# Designing a nanobody against a Leptospira HicB-like antitoxin

How can a binder cover a surface where acidic side chains lie beside hydrophobic ones? Burying nonpolar groups is favorable, but taking water from a carboxylate is costly unless another partner replaces it. This site on the HicB-like antitoxin domain-containing protein from Leptospira poses that problem. All structures and outcomes here are computed predictions, and binding has not been measured.

Target sequence: MISYPAILTEDKNEGGYTVEFPDLPGCITEGDTLEEALAFAKDALLLYLESIDSRKIKIPRPSERKGKNVFQIRPERKSGLRFS

Starting nanobody: QVQLVESGGGLVQAGGSLRLSCAASGNLSFFHKYGWYRQTPGSQRELVATIRSMRFVDAGNTNYVDSVKGRFTISGDNAKNTVYLQMSSLKPEDTAVYYCNLAQRLSGGTPKEKYWGQGTQVTVSS

In silico complex, binder last:
Amino acid sequence: MISYPAILTEDKNEGGYTVEFPDLPGCITEGDTLEEALAFAKDALLLYLESIDSRKIKIPRPSERKGKNVFQIRPERKSGLRFS
Amino acid sequence: QVQLVESGGGLVQAGGSLRLSCAASGNLSFFHKYGWYRQTPGSQRELVATIRSMRFVDAGNTNYVDSVKGRFTISGDNAKNTVYLQMSSLKPEDTAVYYCNLAQRLSGGTPKEKYWGQGTQVTVSS
């Protein structure tokens, strides 16, 4: 699976971290801790890609992004999206 | 901008059921979170239930306050941008004004947006 860069920004007003994927317009999520935000980022990325693929929208290629707040995220469905 | 329009409140006897609806319109982000909150006079708003929603997927991550688990169900209809709160086995202590909330961020560089509905009264008589 191709990884995408994610920019994590601490939310100083409400705490926790906001996750944004610069290559994927509107793919923004959050978590209360760094670890939670990264886990939700995997779930959000997978759901976003499946949604645009099912709508026959061309999936953008990952860009090159560097920085201490940039994380490489692979799509993965195992955290944050539980129904029980 | 997002507008939230609530409906479904009213008077119901203890043990009864009621379904609240909240229709959202405007510029919704791909991921957004709906919440139902409730408030009694003299108290702060209390979270009741949340659902993390996505514009084109009907499934969402839900969470409930312990006092309503097993009695209330939050669900969504993404085609209609509407969230529901199905309330069952209602008790007099569920009497409150219920508010719909939507939280989203349109981009990483913008502040989190929070929107509230007008509130709808739920009164549970014994």

Numbering is sequential along each chain, and residues are the nanobody's unless marked as the target's. Each variant is made from, and compared with, the working design, which changes only when a variant scores above it.

1. What happens with Phe30→Asp/Lys112→Arg, in CDR1 and CDR3? Result: The variant scores far below the starting design. Phe30 originally rests against target Tyr48 and Ser51, while Lys112 pairs with target Glu14 and Glu30. The variant has no reliable pose, but replacing an aromatic ring with an acid is plausibly the more disruptive change.

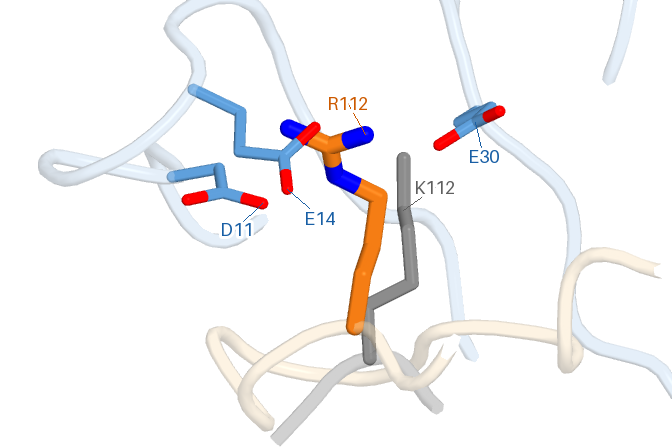
Lys112→Arg overlaid on the earlier pose, with the old side chain gray, the new one orange, and target Asp11, Glu14 and Glu30 blue. The close-ups each come from a single predicted structure, whose polar contacts are dashed; the text follows the consensus of the predictions, so the two can differ.

2. How does Arg52→Lys/Phe56→Leu fare in CDR2? Result: It scores level with the working design. Lys52 gains salt bridges to target Asp32 and Glu36, and position 56 moves from target Arg55 to Leu47 and Ser51. Met54 loses target Leu47, however, which may offset the gains.

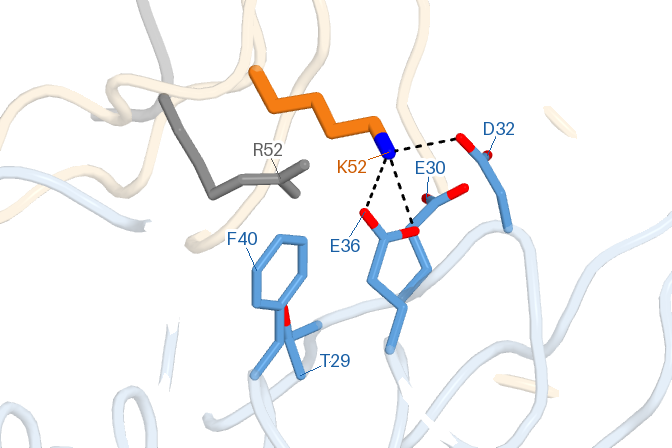
Arg52→Lys with target Asp32, Glu36 and Phe40.

3. What about Arg52→Leu/Phe56→Tyr? Result: This pair scores below the working design. Arg52 only grazes target Thr29, Glu30 and Phe40, yet the variant cannot be placed with confidence. Removing a positive charge beside an acidic patch may be responsible.

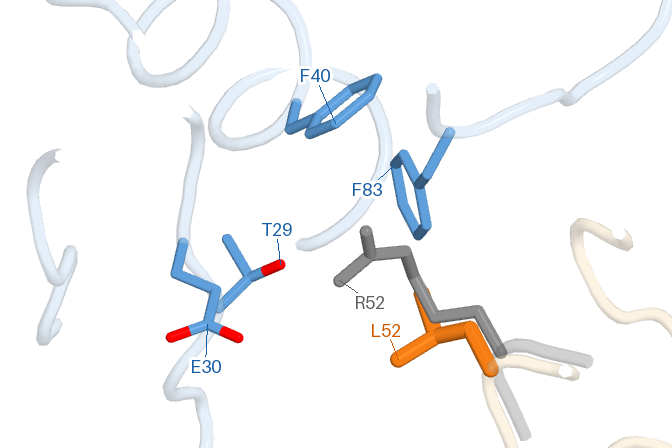
Arg52→Leu with target Thr29, Glu30 and Phe40.

4. What does Phe56→Tyr/Ala59→Val do in CDR2? Result: The score is essentially unchanged. The ring at 56 trades target Arg55 for Ser51, and position 59 lets go of target Phe83. This tolerance of tyrosine points toward Leu52 as the previous variant's problem.

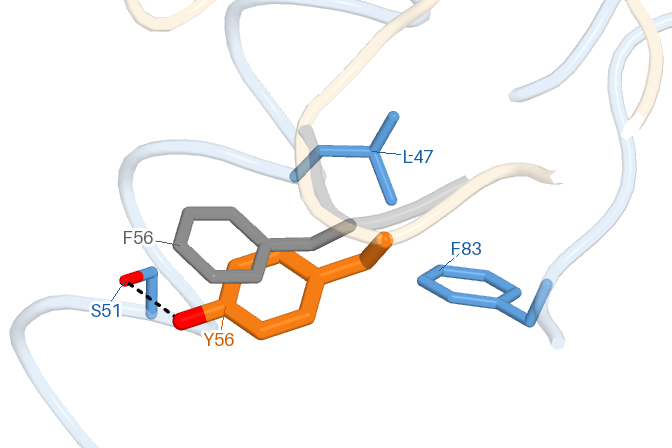
Phe56→Tyr with target Leu47, Ser51 and Phe83, the old binder overlaid on the new pose.

5. How does CDR3 respond to Gly108→Pro/Lys114→Asp? Result: The variant scores below the working design, and its pose is uncertain. Proline may disturb the backbone hydrogen bond from Gly108 to target Glu20, while aspartate would put a like charge where Lys114 pairs with target Glu14.

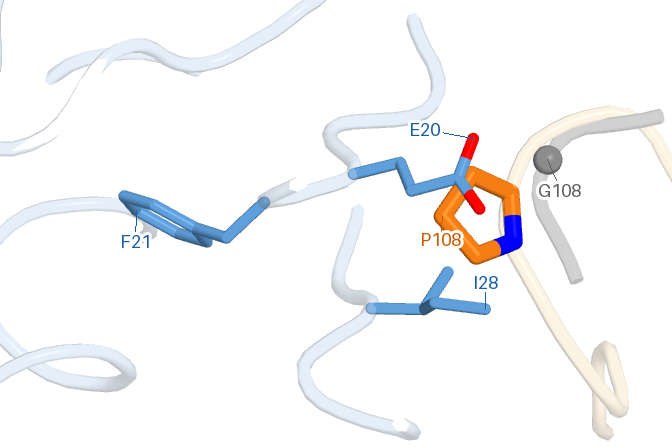
Gly108→Pro overlaid on the earlier pose, with target Glu20, Phe21 and Ile28.

6. What follows from Phe31→His/Ala59→Arg/Arg105→Tyr, one mutation in each CDR? Result: The variant scores far above the working design and replaces it. The pose shifts. Whereas Phe31 lay against target Cys27 and Ala44, His31 hydrogen-bonds to target Thr29 and the Glu30 backbone and contacts target Phe40. Tyr105 exchanges a salt bridge to target Asp11 for a hydrogen bond, resting on target Thr18 and Glu30. Arg52 now pairs with target Glu30, Lys112 loses its salt bridges, and Arg59 has no stable partner. Rings that both pack and hydrogen-bond seem to suit these polar strands, though no mutation is tested alone.

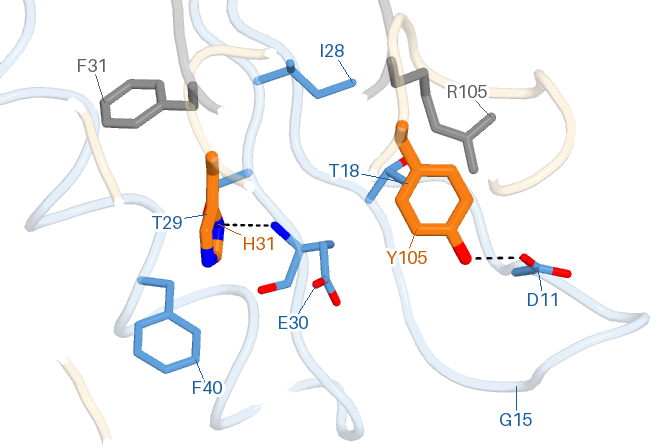
Arg105→Tyr/Phe31→His with target Asp11, Thr18, Thr29, Glu30 and Phe40.

7. What is the effect of Phe56→Tyr/Gly109→Asn, in CDR2 and CDR3? Result: It scores below the working design. In a shifted pose, position 56 loses target Ser51 and Phe30 loses target Ala44. Gly109 skims target Thr9 and Thr18, but Asn109 finds no lasting contact. Since Tyr56 was tolerated earlier, the loop may need glycine's small size or flexibility.

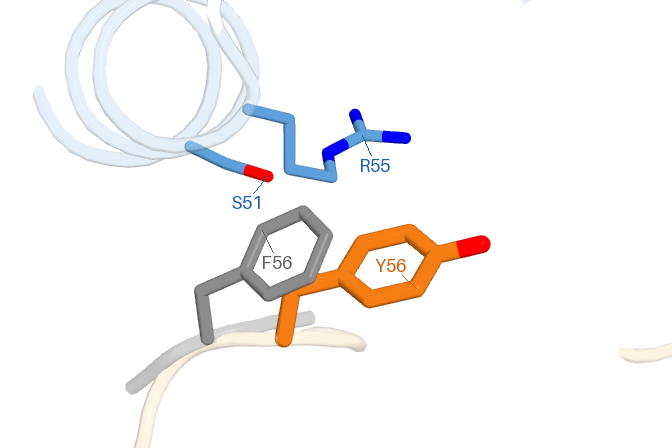
Phe56→Tyr with target Ser51 and Arg55, the old binder overlaid on the new pose.

8. How does His32→Val/Lys33→Arg fare in CDR1? Result: It scores above the working design, and both mutations are kept. Lys33 scarcely reaches target Glu30 and Asp32, whereas Arg33 forms salt bridges with both. Position 32 has no steady contact before or after, so arginine's longer reach and broad charged group are the likelier explanation.

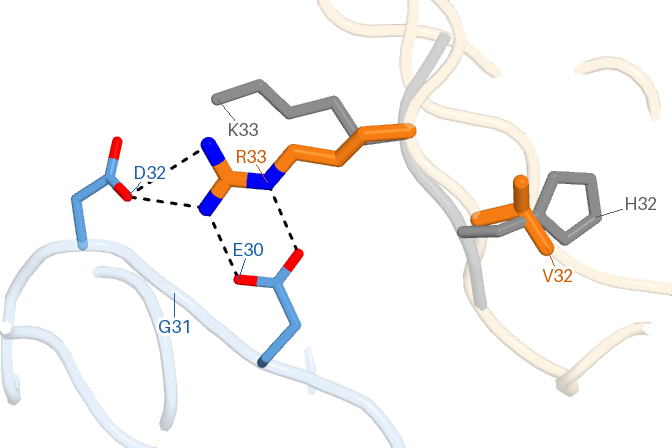
Lys33→Arg/His32→Val with target Glu30, Gly31 and Asp32.

9. What does Ser29→Val/His31→Val do in the same loop? Result: The score falls below the working design's. The pose shifts, Val29 settles against target Ile28, and Phe30 exchanges target Ala44 for a backbone hydrogen bond to target Gly26. Val31 still touches target Thr29 but lacks histidine's hydrogen bonds and its contact with target Phe40, losses that probably outweigh the gains.

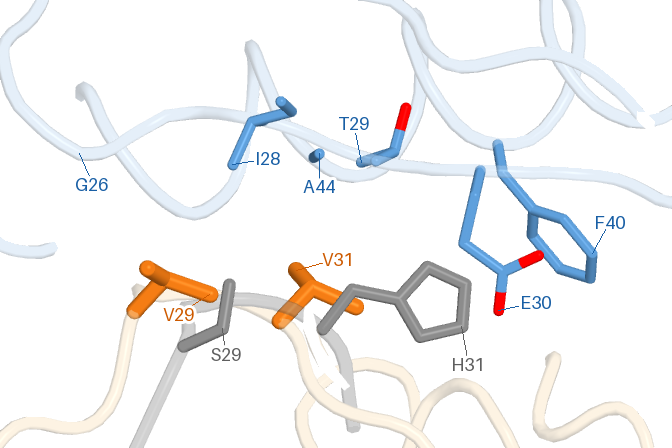
His31→Val/Ser29→Val with target Ile28, Thr29, Glu30 and Phe40.

10. What happens with Arg52→Tyr/Arg59→Ala/Leu106→Asp, across CDR2 and CDR3? Result: The variant scores far below the working design, with no dependable pose. Arg52 by now bridges target Glu30, Asp32 and Glu36, which neutral tyrosine cannot do. Arg59 and Leu106 only brush target Asp43 and Ile28, respectively, but their replacements also make the binder more negative against an acidic surface.

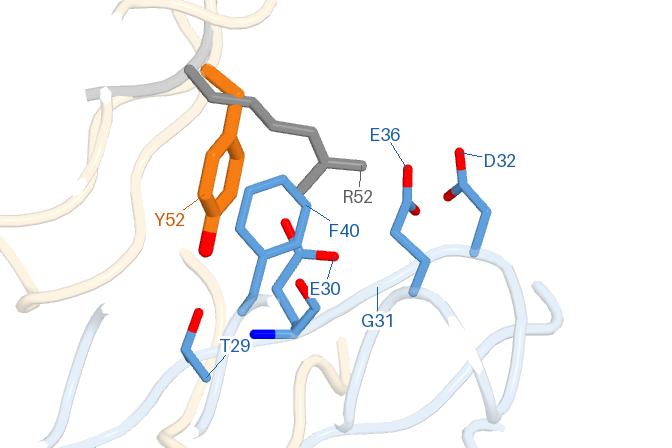
Arg52→Tyr overlaid on the earlier pose, with target Glu30, Asp32, Glu36 and Phe40.

11. How does Phe30→Ile/Phe56→Trp/Gly108→Ser compare? Result: It scores far below the working design. Phe30 spans target Ile28, Ala44, Leu47 and Tyr48, whereas Ile30 merely grazes target Gly26. His31 also loses target Phe40. Trp56 reaches target Tyr48 and Ser108 hydrogen-bonds to target Thr18 and Glu20, but these contacts apparently cannot replace the hydrophobic anchor.

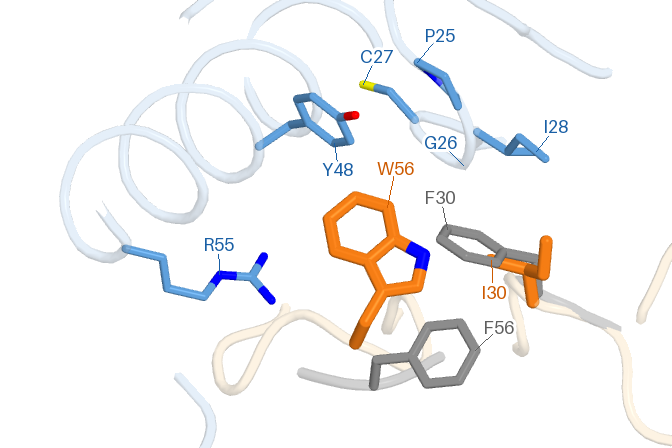
Phe56→Trp/Phe30→Ile with target Gly26, Ile28 and Tyr48, the old binder overlaid on the new pose.

12. What comes of Tyr105→Leu/Gly109→Asn in CDR3? Result: The score lands far below the working design's. Leu105 contacts target Thr18 and Ile28 but cannot hydrogen-bond to target Asp11. The pose shifts, and His31 loses packing against target Glu30 and Phe40. Asn109 again lacks a partner, and the larger drop than in variant 7 suggests that losing tyrosine adds its own cost.

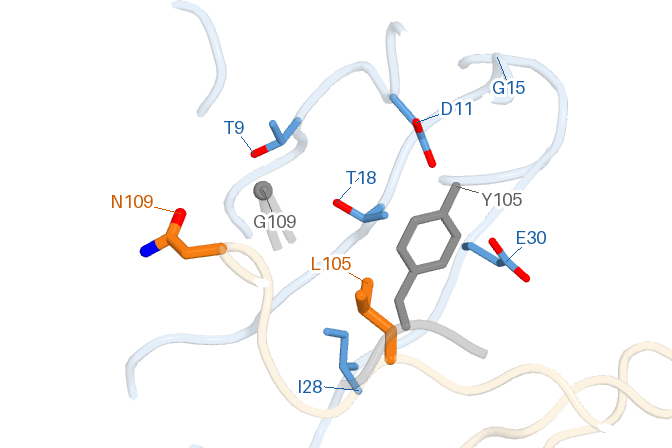
Tyr105→Leu/Gly109→Asn with target Asp11, Thr18, Ile28 and Glu30.

13. What does Ser29→Gly/Val57→Ala do, in CDR1 and CDR2? Result: Scoring above the working design, it is carried forward. Gly29 gives up a marginal contact with target Ile28, Ala57 retains target Leu47, and the Gly109 backbone gains a hydrogen bond to target Thr18. Smaller residues may let the loops settle, but the local contacts do not explain the gain.

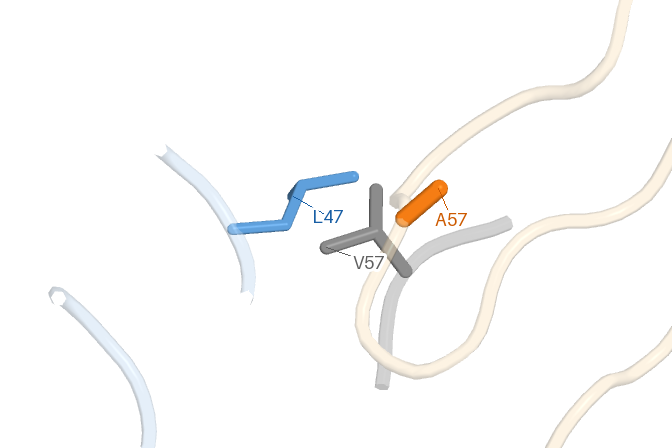
Val57→Ala with target Leu47.

14. What about Met54→Asn/Ser107→Arg/Lys112→His, in CDR2 and CDR3? Result: This combination scores far below the working design. Met54 lies along a target helix at Phe40, Asp43, Ala44 and Leu47, which the shorter, polar Asn54 hardly reaches. Position 107 stays peripheral and His112 adds a hydrogen bond to target Glu14, so lost methionine packing is the likeliest cause.

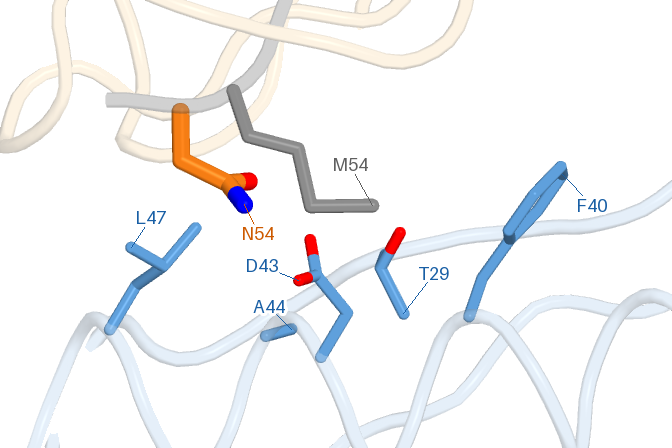
Met54→Asn with target Phe40, Asp43, Ala44 and Leu47.

15. How does CDR2 respond to Phe56→Trp/Asp58→Glu? Result: The variant scores far below the working design. Trp56 keeps target Ser51 and adds target Tyr48 and Arg55, while Glu58 gains target Phe83. However, Gly109 loses its hydrogen bond to target Thr18. Extra bulk may unsettle the fit elsewhere, though the contacts do not account for so large a drop.

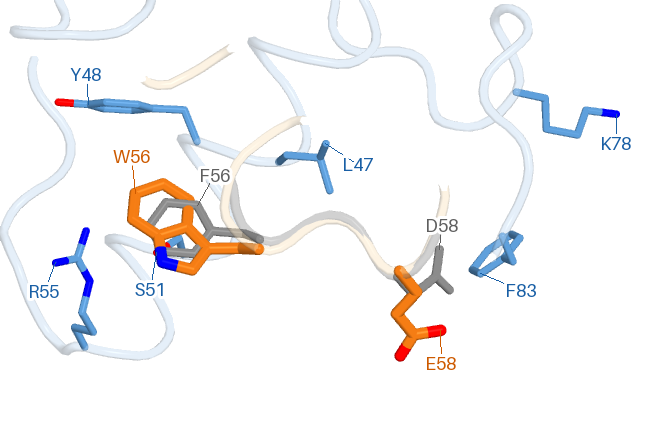
Phe56→Trp/Asp58→Glu with target Tyr48, Ser51, Arg55 and Phe83.

16. What follows from Arg33→Pro/Tyr105→Trp? Result: It scores far below the working design and cannot be reliably placed. Proline cannot reproduce the salt bridges from Arg33 to target Glu30 and Asp32, and tryptophan lacks the hydroxyl that Tyr105 offers target Asp11. Either mutation could be responsible.

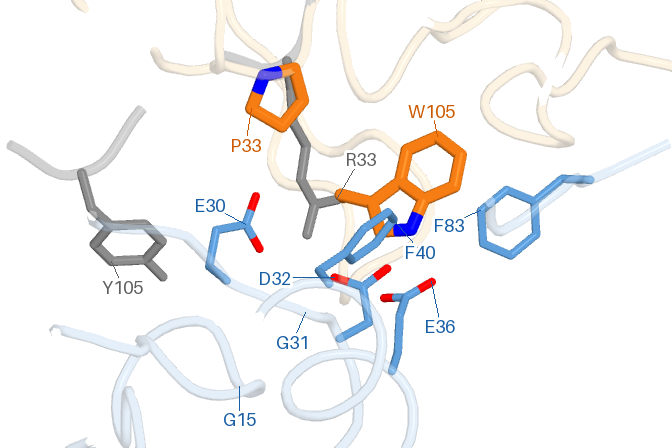
Tyr105→Trp/Arg33→Pro overlaid on the earlier pose, with target Gly15, Glu30 and Asp32.

17. How does Phe30→His/Phe56→Val/Gly108→Tyr fare? Result: Its score is far below the working design's, and no trustworthy pose emerges. Histidine is more polar than the Phe30 ring lying against target Ile28, Ala44 and Tyr48. Valine may not reach target Ser51, and tyrosine may crowd the backbone contact with target Glu20. These effects cannot be separated.

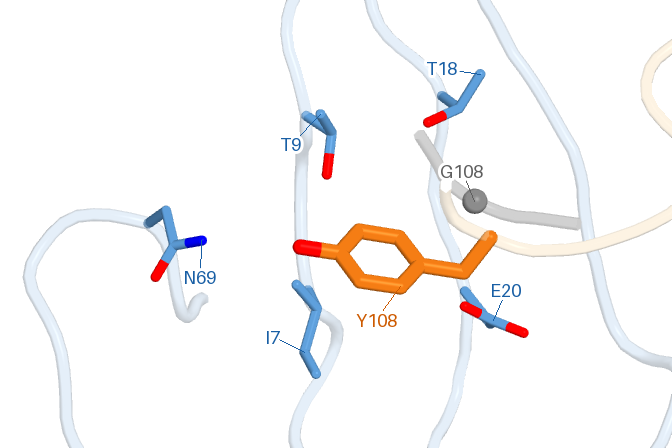
Gly108→Tyr overlaid on the earlier pose, with target Thr9, Thr18 and Glu20.

The best design overall is variant 13, which scores far above the start and has a confidently predicted interface. It carries Ser29→Gly/Phe31→His/His32→Val/Lys33→Arg/Val57→Ala/Ala59→Arg/Arg105→Tyr.

Final sequence: QVQLVESGGGLVQAGGSLRLSCAASGNLGFHVRYGWYRQTPGSQRELVATIRSMRFADRGNTNYVDSVKGRFTISGDNAKNTVYLQMSSLKPEDTAVYYCNLAQYLSGGTPKEKYWGQGTQVTVSS

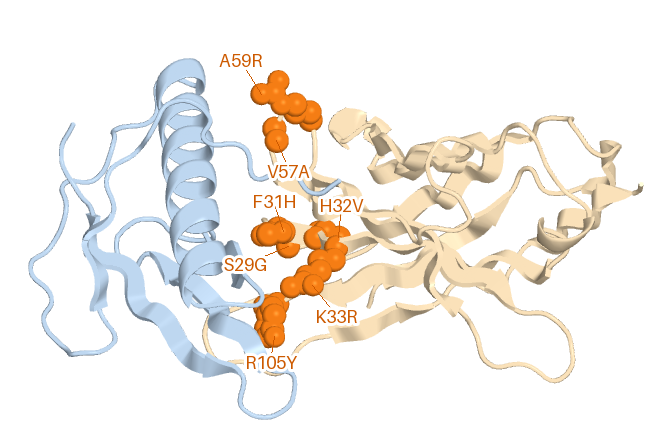
The final complex, with the target pale blue, the binder pale orange, and side chains that differ from the start as orange spheres.

The predictions favor matching each part of this site with its own chemistry. The acidic cluster of target Glu30, Asp32 and Glu36 calls for long, positive side chains, supplied by Arg33 and Arg52, while Lys114 pairs with target Glu14. The target's helical face from Phe40 to Tyr48 suits hydrophobic Phe30 and Met54. Its strands suit the hydrogen-bonding rings of His31 and Tyr105, along with Gly108 and Gly109, whose backbones reach target Glu20 and Thr18.

Because the mutations come in groups, these assignments remain inferences. The predictions argue against adding acidic residues, making positions 30 or 54 polar, putting aliphatic side chains at 31 or 105, and enlarging the two CDR3 glycines. Position 56 appears to tolerate leucine or tyrosine in the starting design, but both tryptophan variants score far lower despite their new contacts, so extra contact is a poor guide when existing interactions are lost.